# Editing a minibinder against cold shock-like protein CspD

The target was cold shock-like protein CspD.

Target sequence: MLSGKVKWFNNAKGYGFIVADGRDEDLFAHYSAIQMDGYKTLKAGQPVSFDILQGPKGLHAVNIRAATATTPSATTPTTQPERSPAEA

Starting binder sequence: SNEERRNRRAIASLREQAETIRAVAERAIRERDLEHMQIMLRVARDILEDVEAKMRKIGASRDLIELKKRSQRNIALLERGIAEQEARLAQ

Here is the predicted structure of the unmutated complex.
């Protein structure tokens, strides 16, 4: 799973493009690939996580989700990863 | 003023969309990817419609006239690429 941000998204027409962190390629994003409850909408600049798929429509993003790490300072130092290890 | 900010953002978004489509269209044409070209043509036509709608709402500014020309050029590029690839496939 990769991270990146929405370059732009036309919510009325249901498509747009995403740019992965560290890449220079525009990835096609269709609303059907969005894994969000309720409204399947994206905004320019929105941080997202996703997978890349090569398909007949070229290189595109699938399994698109809002990035849960949109608060990186809280995530980096201590919070969710350290608590969740209740795993073990 | 909120309306003015929204209009400025909408124009900037349309400019970025037209730039994205040109780059992706050129790649699809280079790769001879007919299905991808057809999808991009639909997107390019949608962008032209949005530019024309904005021109009707706020007037045909220099920026919007340029965006319309750019959008029409993207459509022509894709239509030519599609026609060329269809001709190749018919042979």
């Amino acid at each position: 799973m990769l991270s990146g941000k929405v370059k732009w998204f036309n919510n009325a027409k249901g498509y747009g493009f995403i740019v992965a962190d560290g890449r220079d390629e525009d990835l096609f994003a269709h609303y059907s690939a969005i894994q969000m409850d309720g409204y399947k909408t994206l905004k320019a600049g929105q941080p997202v996580s996703f997978d890349i798929l090569q398909g007949p429509k070229g290189l595109h993003a699938v399994n698109i989700r809002a990035a849960t790490a949109t608060t990186p300072s809280a995530t980096t130092p201590t919070t969710q990863p350290e608590r969740s290890p209740a795993e073990a | 003023s909120n309306e003015e900010r929204r209009n400025r953002r909408a124009i900037a978004s349309l400019r970025e969309q037209a730039e994205t489509i040109r780059a992706v269209a050129e790649r699809a044409i280079r790769e001879r990817d007919l299905e991808h070209m057809q999808i991009m043509l639909r997107v390019a036509r949608d962008i032209l419609e949005d530019v024309e709608a904005k021109m009707r709402k706020i007037g045909a500014s220099r920026d919007l006239i340029e965006l319309k020309k750019r959008s029409q050029r993207n459509i022509a590029l894709l239509e030519r690429g599609i026609a060329e690839q269809e001709a190749r496939l018919a042979q």

Structures and outcomes alike were computed, with each effect judged from a model's rating of the interface and nothing measured in a lab.

## 1. T20V

The first mutant changed T20, on the binder's first helix, to valine. The threonine hydrogen-bonded to the target's K7 and W8 and lay against its W8, F17 and D26.

T20V ranked lower than the starting design and was dropped. The model could not place it reliably on the target. Valine has nearly the shape of threonine but no hydroxyl, so the loss of hydrogen bonding was the likely cause.

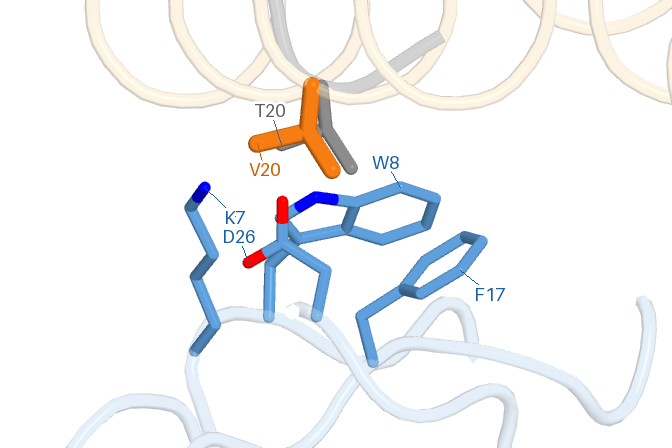
T20V laid onto the earlier design's pose, with the old side chain gray, the new one orange, and target residues K7, W8, F17 and D26 blue. Each close-up shows one of several predicted models, with close polar atoms joined by dashes; the text counts only contacts that most of the models share.

## 2. E16L

One helical turn away, the binder's E16 rested against the target's K7 and W8. E16L exchanged its acidic side chain for a nonpolar one.

Predicted affinity was higher, and this became the best design so far. L16 touched the same two residues, while the binder's H36 gained contact with target G58. Leucine probably suited the tryptophan ring and the hydrocarbon stem of the lysine better than glutamate had.

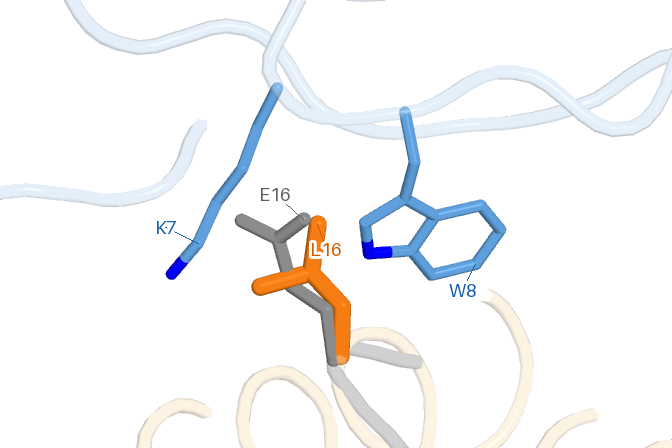
E16L beside target residues K7 and W8.

## 3. L16F + E35D

This mutant put an aromatic ring in place of L16, next to the target's K7 and W8. It also shortened E35, which touched target P56 from the binder's second helix.

The pair ranked far lower than the best design so far and was discarded. No dependable binding arrangement emerged. The ring may have fitted poorly, or aspartate, a weak helix former, may have unsettled the second helix, but the effects could not be separated.

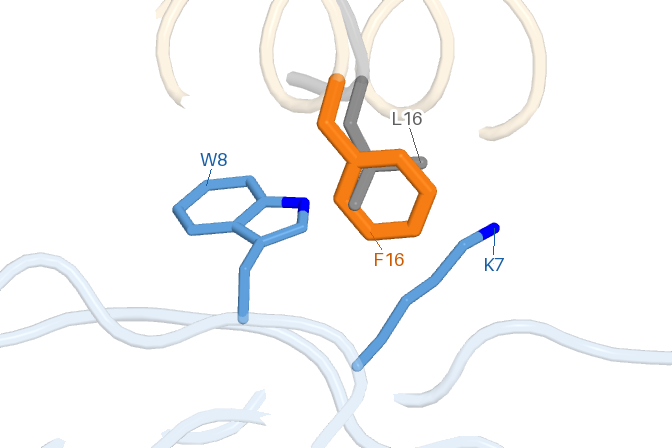
L16F with target residues K7 and W8.

## 4. D50Q

On the binder's second helix, D50 only grazed the target's N10 and K13. D50Q made it longer and neutral.

The mutant was predicted to bind more weakly, so D50 stayed. The model was unsure how the chains met, and the faint original contacts explained little. One possibility was that a negative charge helped near the target's K13.

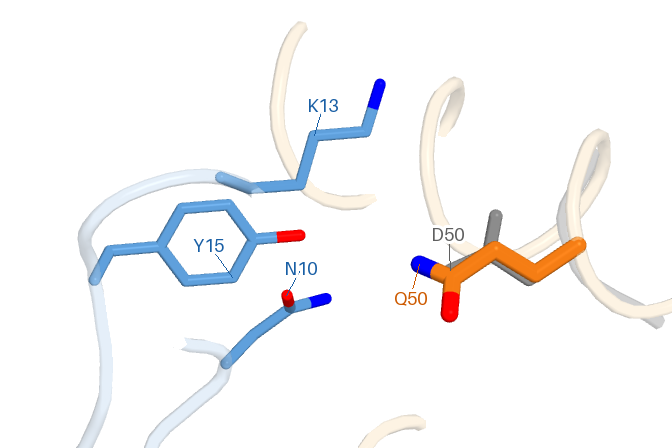
D50Q near target residues N10, K13 and Y15.

## 5. Q17W

Q17, on the binder's first helix, leaned on the target's W8. Q17W replaced its flexible amide side chain with a large double ring.

By the model, this mutant was much less likely to bind, and it was set aside. Its position on the target was uncertain. Aromatic rings can stack favorably, but there may have been too little room for another tryptophan beside the target's own.

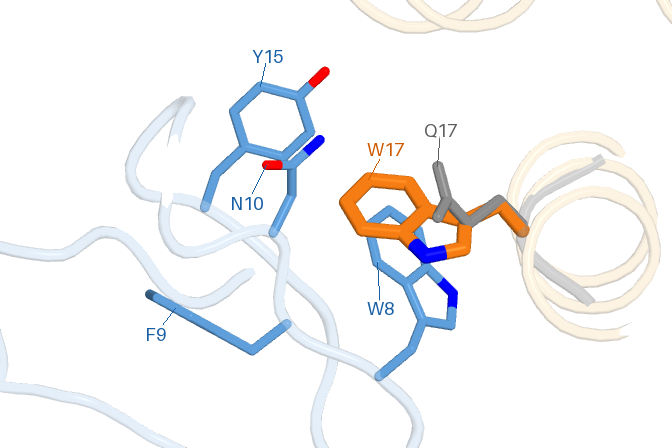
Q17W laid onto the earlier design's pose, with target residues W8, F9, N10 and Y15.

## 6. E35A + I39L

Both edits fell on the binder's second helix. E35, which touched target P56, was trimmed to alanine, and I39, which lay against target K57, became leucine.

The mutant ranked far higher, and both edits joined E16L in the best design so far. A35 now met the target's K57, L39 reached its F28 as well as K57, and the binder's D46 settled against target Y15. Leucine's different branching may have improved the fit to the phenylalanine ring, and both new residues favor helices. Neither edit was tested alone, so the credit belonged to the pair.

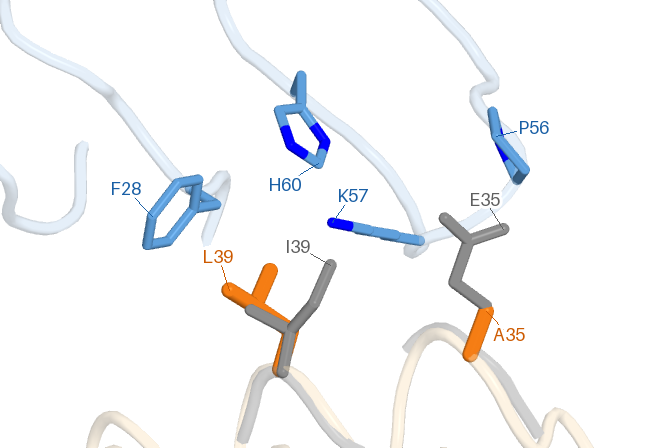
E35A + I39L among target residues F28, P56, K57 and H60.

## 7. A35V + V43E

Next, the binder's A35, beside target K57, was enlarged to valine. Farther along the same helix, V43, which sat against target Y15, became glutamate.

Predicted affinity was much lower, and neither edit was kept. The model found no convincing complex. Burying a charge among aromatic rings was a plausible cost, though valine's weaker preference for helices could also have mattered at position 35.

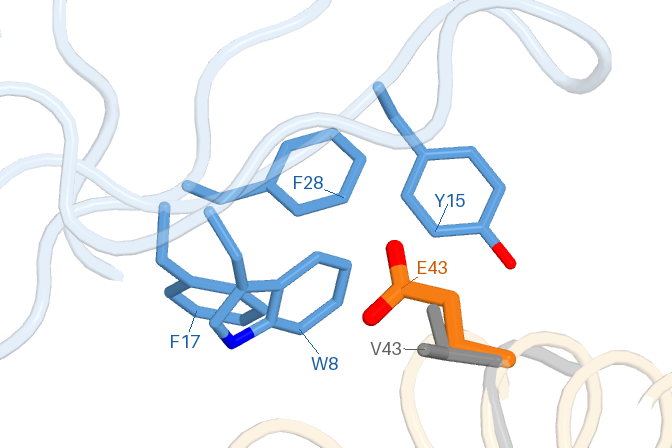
V43E laid onto the earlier design's pose, with target residues W8, Y15, F17 and F28.

## 8. D46T

From the binder's second helix, D46 touched the target's K13 and Y15, forming a salt bridge with the lysine and a hydrogen bond with the tyrosine. D46T substituted a small, neutral side chain.

This mutant was predicted to bind far more weakly and was not retained. T46 still touched both residues but made neither polar interaction, and the binder's E49 also lost its salt bridge to target K13. The site appeared to need the carboxylate's chemistry as well as simple contact.

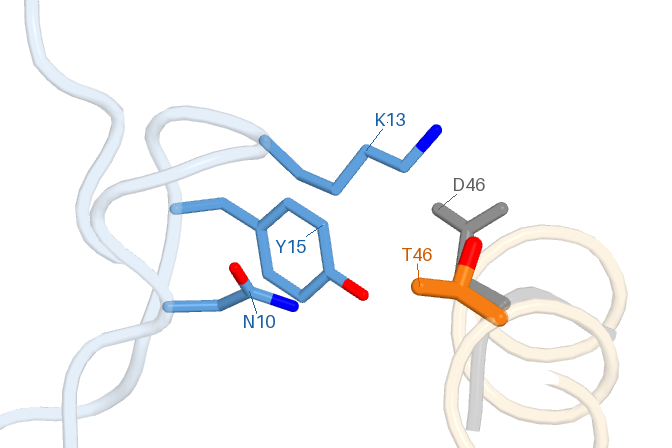
D46T with target residues N10, K13 and Y15.

## 9. L16F + V43F

Each binder helix received a phenylalanine. One replaced L16, against the target's K7 and W8, and the other replaced V43, against its Y15.

The result ranked far lower, leaving the best design so far unchanged. F16 kept the same partners, and F43 reached target F28 in addition to Y15. However, the binder's D46 and E49 lost their salt bridges to target K13, and its D50 lost a hydrogen bond to target N10. Extra bulk from either ring may have shifted the second helix away from these polar partners.

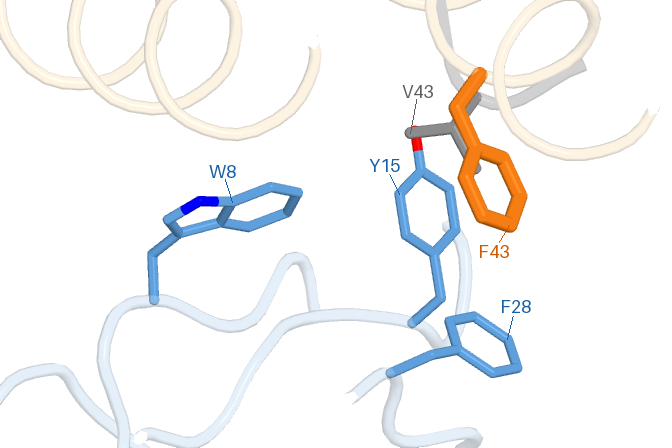
V43F beside target residues W8, Y15 and F28.

## 10. D33N

D33, in a loop of the binder, made only glancing contact with the target's P56 and G58. D33N removed its charge while preserving its size.

The model predicted tighter binding, and the edit was carried forward. N33 formed a hydrogen bond to the backbone of target P56, although the binder's A35 lost contact with target K57. Unlike charged aspartate, asparagine can donate a hydrogen bond to a backbone carbonyl, which probably explained the gain.

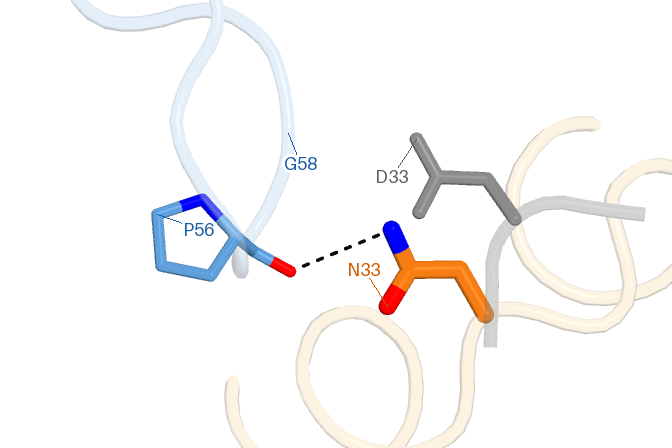
D33N next to target residues P56 and G58.

## 11. E49Q

The binder's E49, on the second helix, formed a salt bridge with target K13. E49Q turned the acid into its matching amide.

Predicted affinity was about the same, and E49 was left in place. Q49 merely brushed the lysine. The bridge seemed dispensable, perhaps because the binder's D46 already offered that lysine a negative partner.

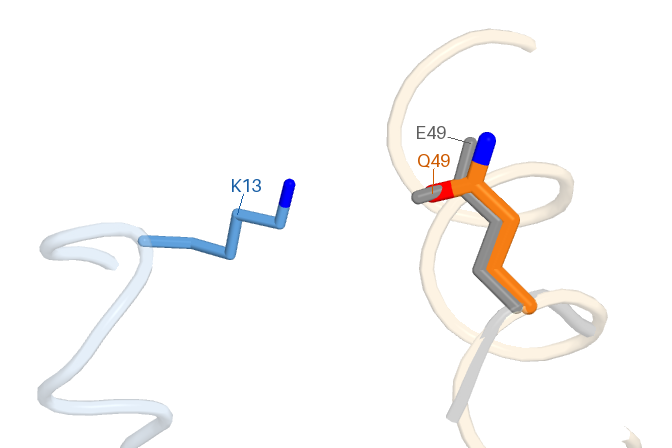
E49Q with target residue K13.

## 12. V43W

This mutant changed only the binder's V43, which rested on target Y15, to tryptophan.

It ranked far below the best design so far and was dropped. W43 spread across the target's Y15, F17 and F28, and the binder's H36 gained a hydrogen bond to the backbone of target K57. Meanwhile, binder residues I21, H36 and L39 lost contact with target F17, G58 and F28, respectively. The large ring probably made its own contacts by displacing well-fitted neighbors.

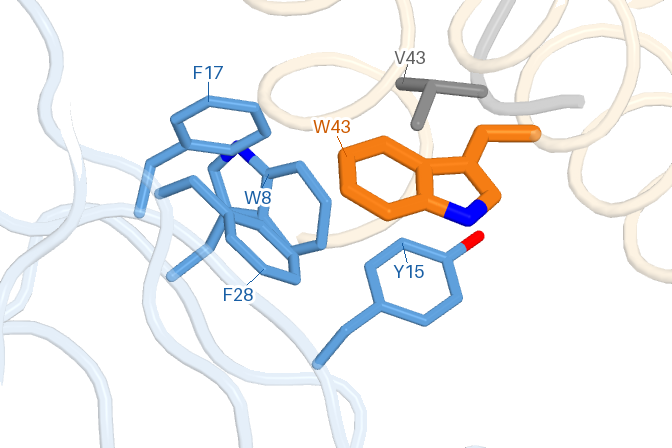
V43W among target residues W8, Y15, F17 and F28.

## 13. T20F + V43M

The binder's T20, which touched the target's K7, W8, F17 and D26 and hydrogen-bonded to the first two, became phenylalanine. Its V43, beside target Y15, became the longer methionine.

Binding was much less likely by the model, so both edits were abandoned. The complex could not be modelled with confidence. Phenylalanine lacked threonine's hydroxyl and probably crowded an enclosed site, although methionine may have added to the cost.

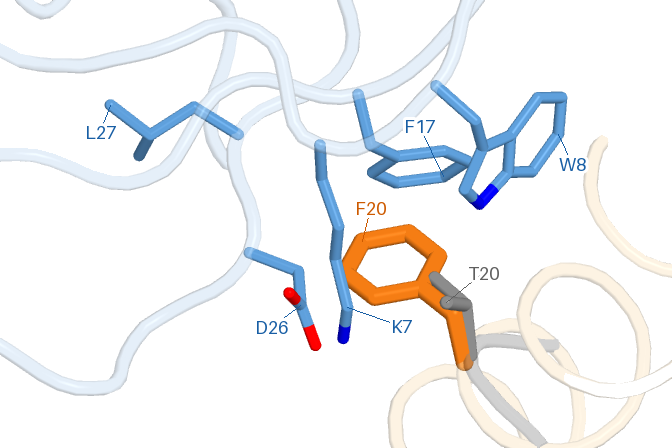
T20F laid onto the earlier design's pose, with target residues K7, W8, F17, D26 and L27.

## 14. D46R

D46R reversed the charge of the binder residue that made a salt bridge with target K13 and a hydrogen bond with target Y15.

Predicted affinity fell, and the aspartate was retained. R46 lay against the tyrosine but brought a positive charge close to the lysine, and the binder's R42 also ended up near target K57. Repulsion may have contributed, but since neutral threonine had also ranked lower here, losing the carboxylate was the likelier common cause.

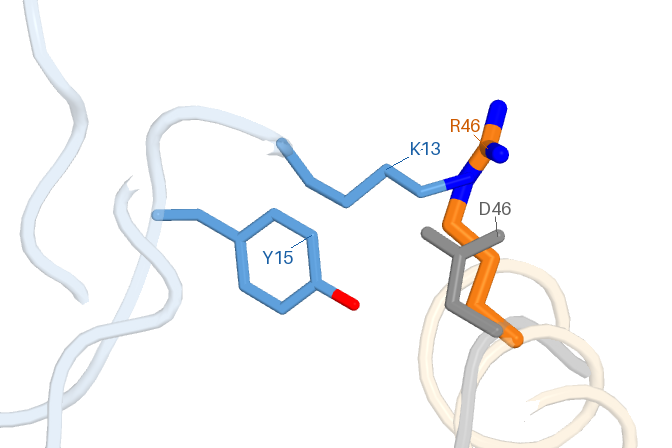
D46R beside target residues K13 and Y15.

## 15. T20S

T20S removed a methyl group from the binder's T20, nestled among the target's K7, W8, F17 and D26. It preserved the hydroxyl group at a position that hydrogen-bonded to target K7 and W8.

The mutant ranked lower and was not adopted. S20 still hydrogen-bonded to the target's W8 and touched its K7, but lost the bond to K7 and the contacts with F17 and D26. Elsewhere, the binder's V43 gained contact with target W8. Together with T20V, this suggested that the site used both threonine's hydroxyl and its methyl.

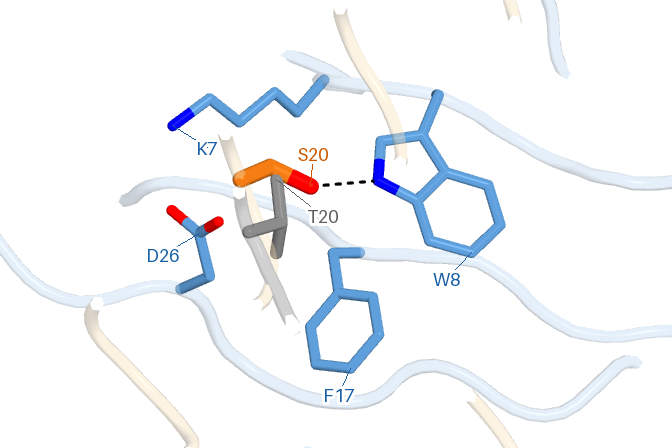
T20S with target residues K7, W8, F17 and D26.

## 16. S13E + I47A

S13, on the binder's first helix, became glutamate, and I47, on the second, became alanine. Neither original residue touched the target consistently.

The ranking was essentially unchanged, and the edits were not carried forward. The new residues made no lasting target contact either. The binder's H36 gained a hydrogen bond to the backbone of target K57, while its I21 lost contact with target F17. Both edited positions probably lay outside the main binding surface.

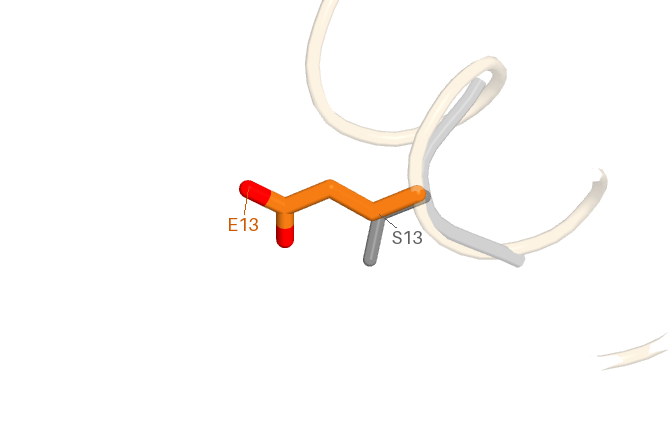
S13E, with no target residue close enough to be drawn.

## 17. N33L

In the binder's loop, N33 hydrogen-bonded to the backbone of target P56. N33L substituted a nonpolar side chain of similar size.

The mutant was predicted to bind much more weakly, so N33 remained. The model did not settle on a placement for it. Leucine's side chain cannot form hydrogen bonds, which supported the inference that this position favored a donor.

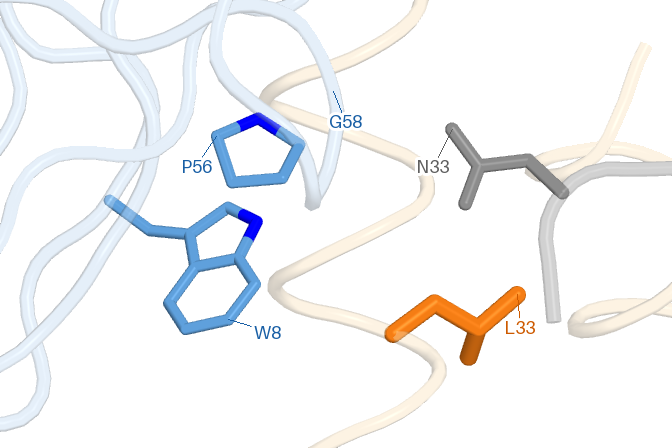
N33L laid onto the earlier design's pose, with target residues W8, P56 and G58.

## The design and the target's preferences

The best design overall carried E16L + D33N + E35A + I39L. It ranked far higher than the start, and its interface was predicted with confidence.

Final binder sequence: SNEERRNRRAIASLRLQAETIRAVAERAIRERNLAHMQLMLRVARDILEDVEAKMRKIGASRDLIELKKRSQRNIALLERGIAEQEARLAQ

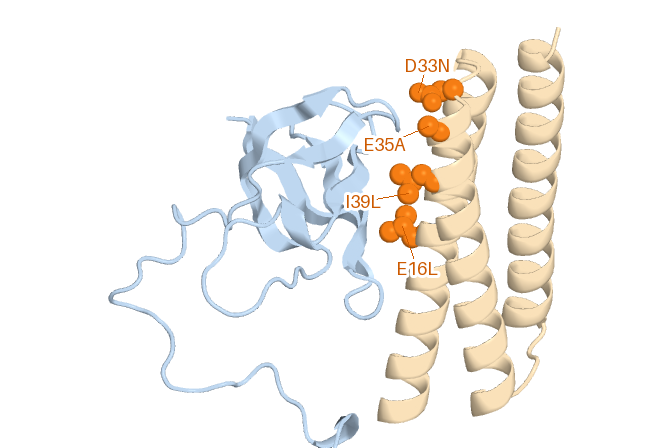
The whole final complex, with the target pale blue, the binder pale orange, and side chains that differ from the start as orange spheres.

The predictions favored a binder that covered the target's aromatic strand residues, W8, Y15, F17 and F28, with modestly sized nonpolar side chains. The binder's L16, I21, V24, L39, M40 and V43 filled this role, with L39 favored in combination with a small A35. Within that patch, binder position 20 did best with threonine, which offered both hydrogen bonds and a close fit.

Around the patch, the predictions favored specific polar partners: asparagine at binder position 33 for the backbone of target P56, aspartate at 46 for target K13 and Y15, and aspartate at 50 for target N10. The charge at binder position 49 mattered little. The changes to avoid, by the model, were tryptophan at 17 or 43, loss of the acid at 46 or 50, and replacement of the hydrogen-bonding side chains at 20 or 33. Phenylalanine at 16 or 43 and glutamate or methionine at 43 also looked unfavorable, though these were tested only alongside other edits.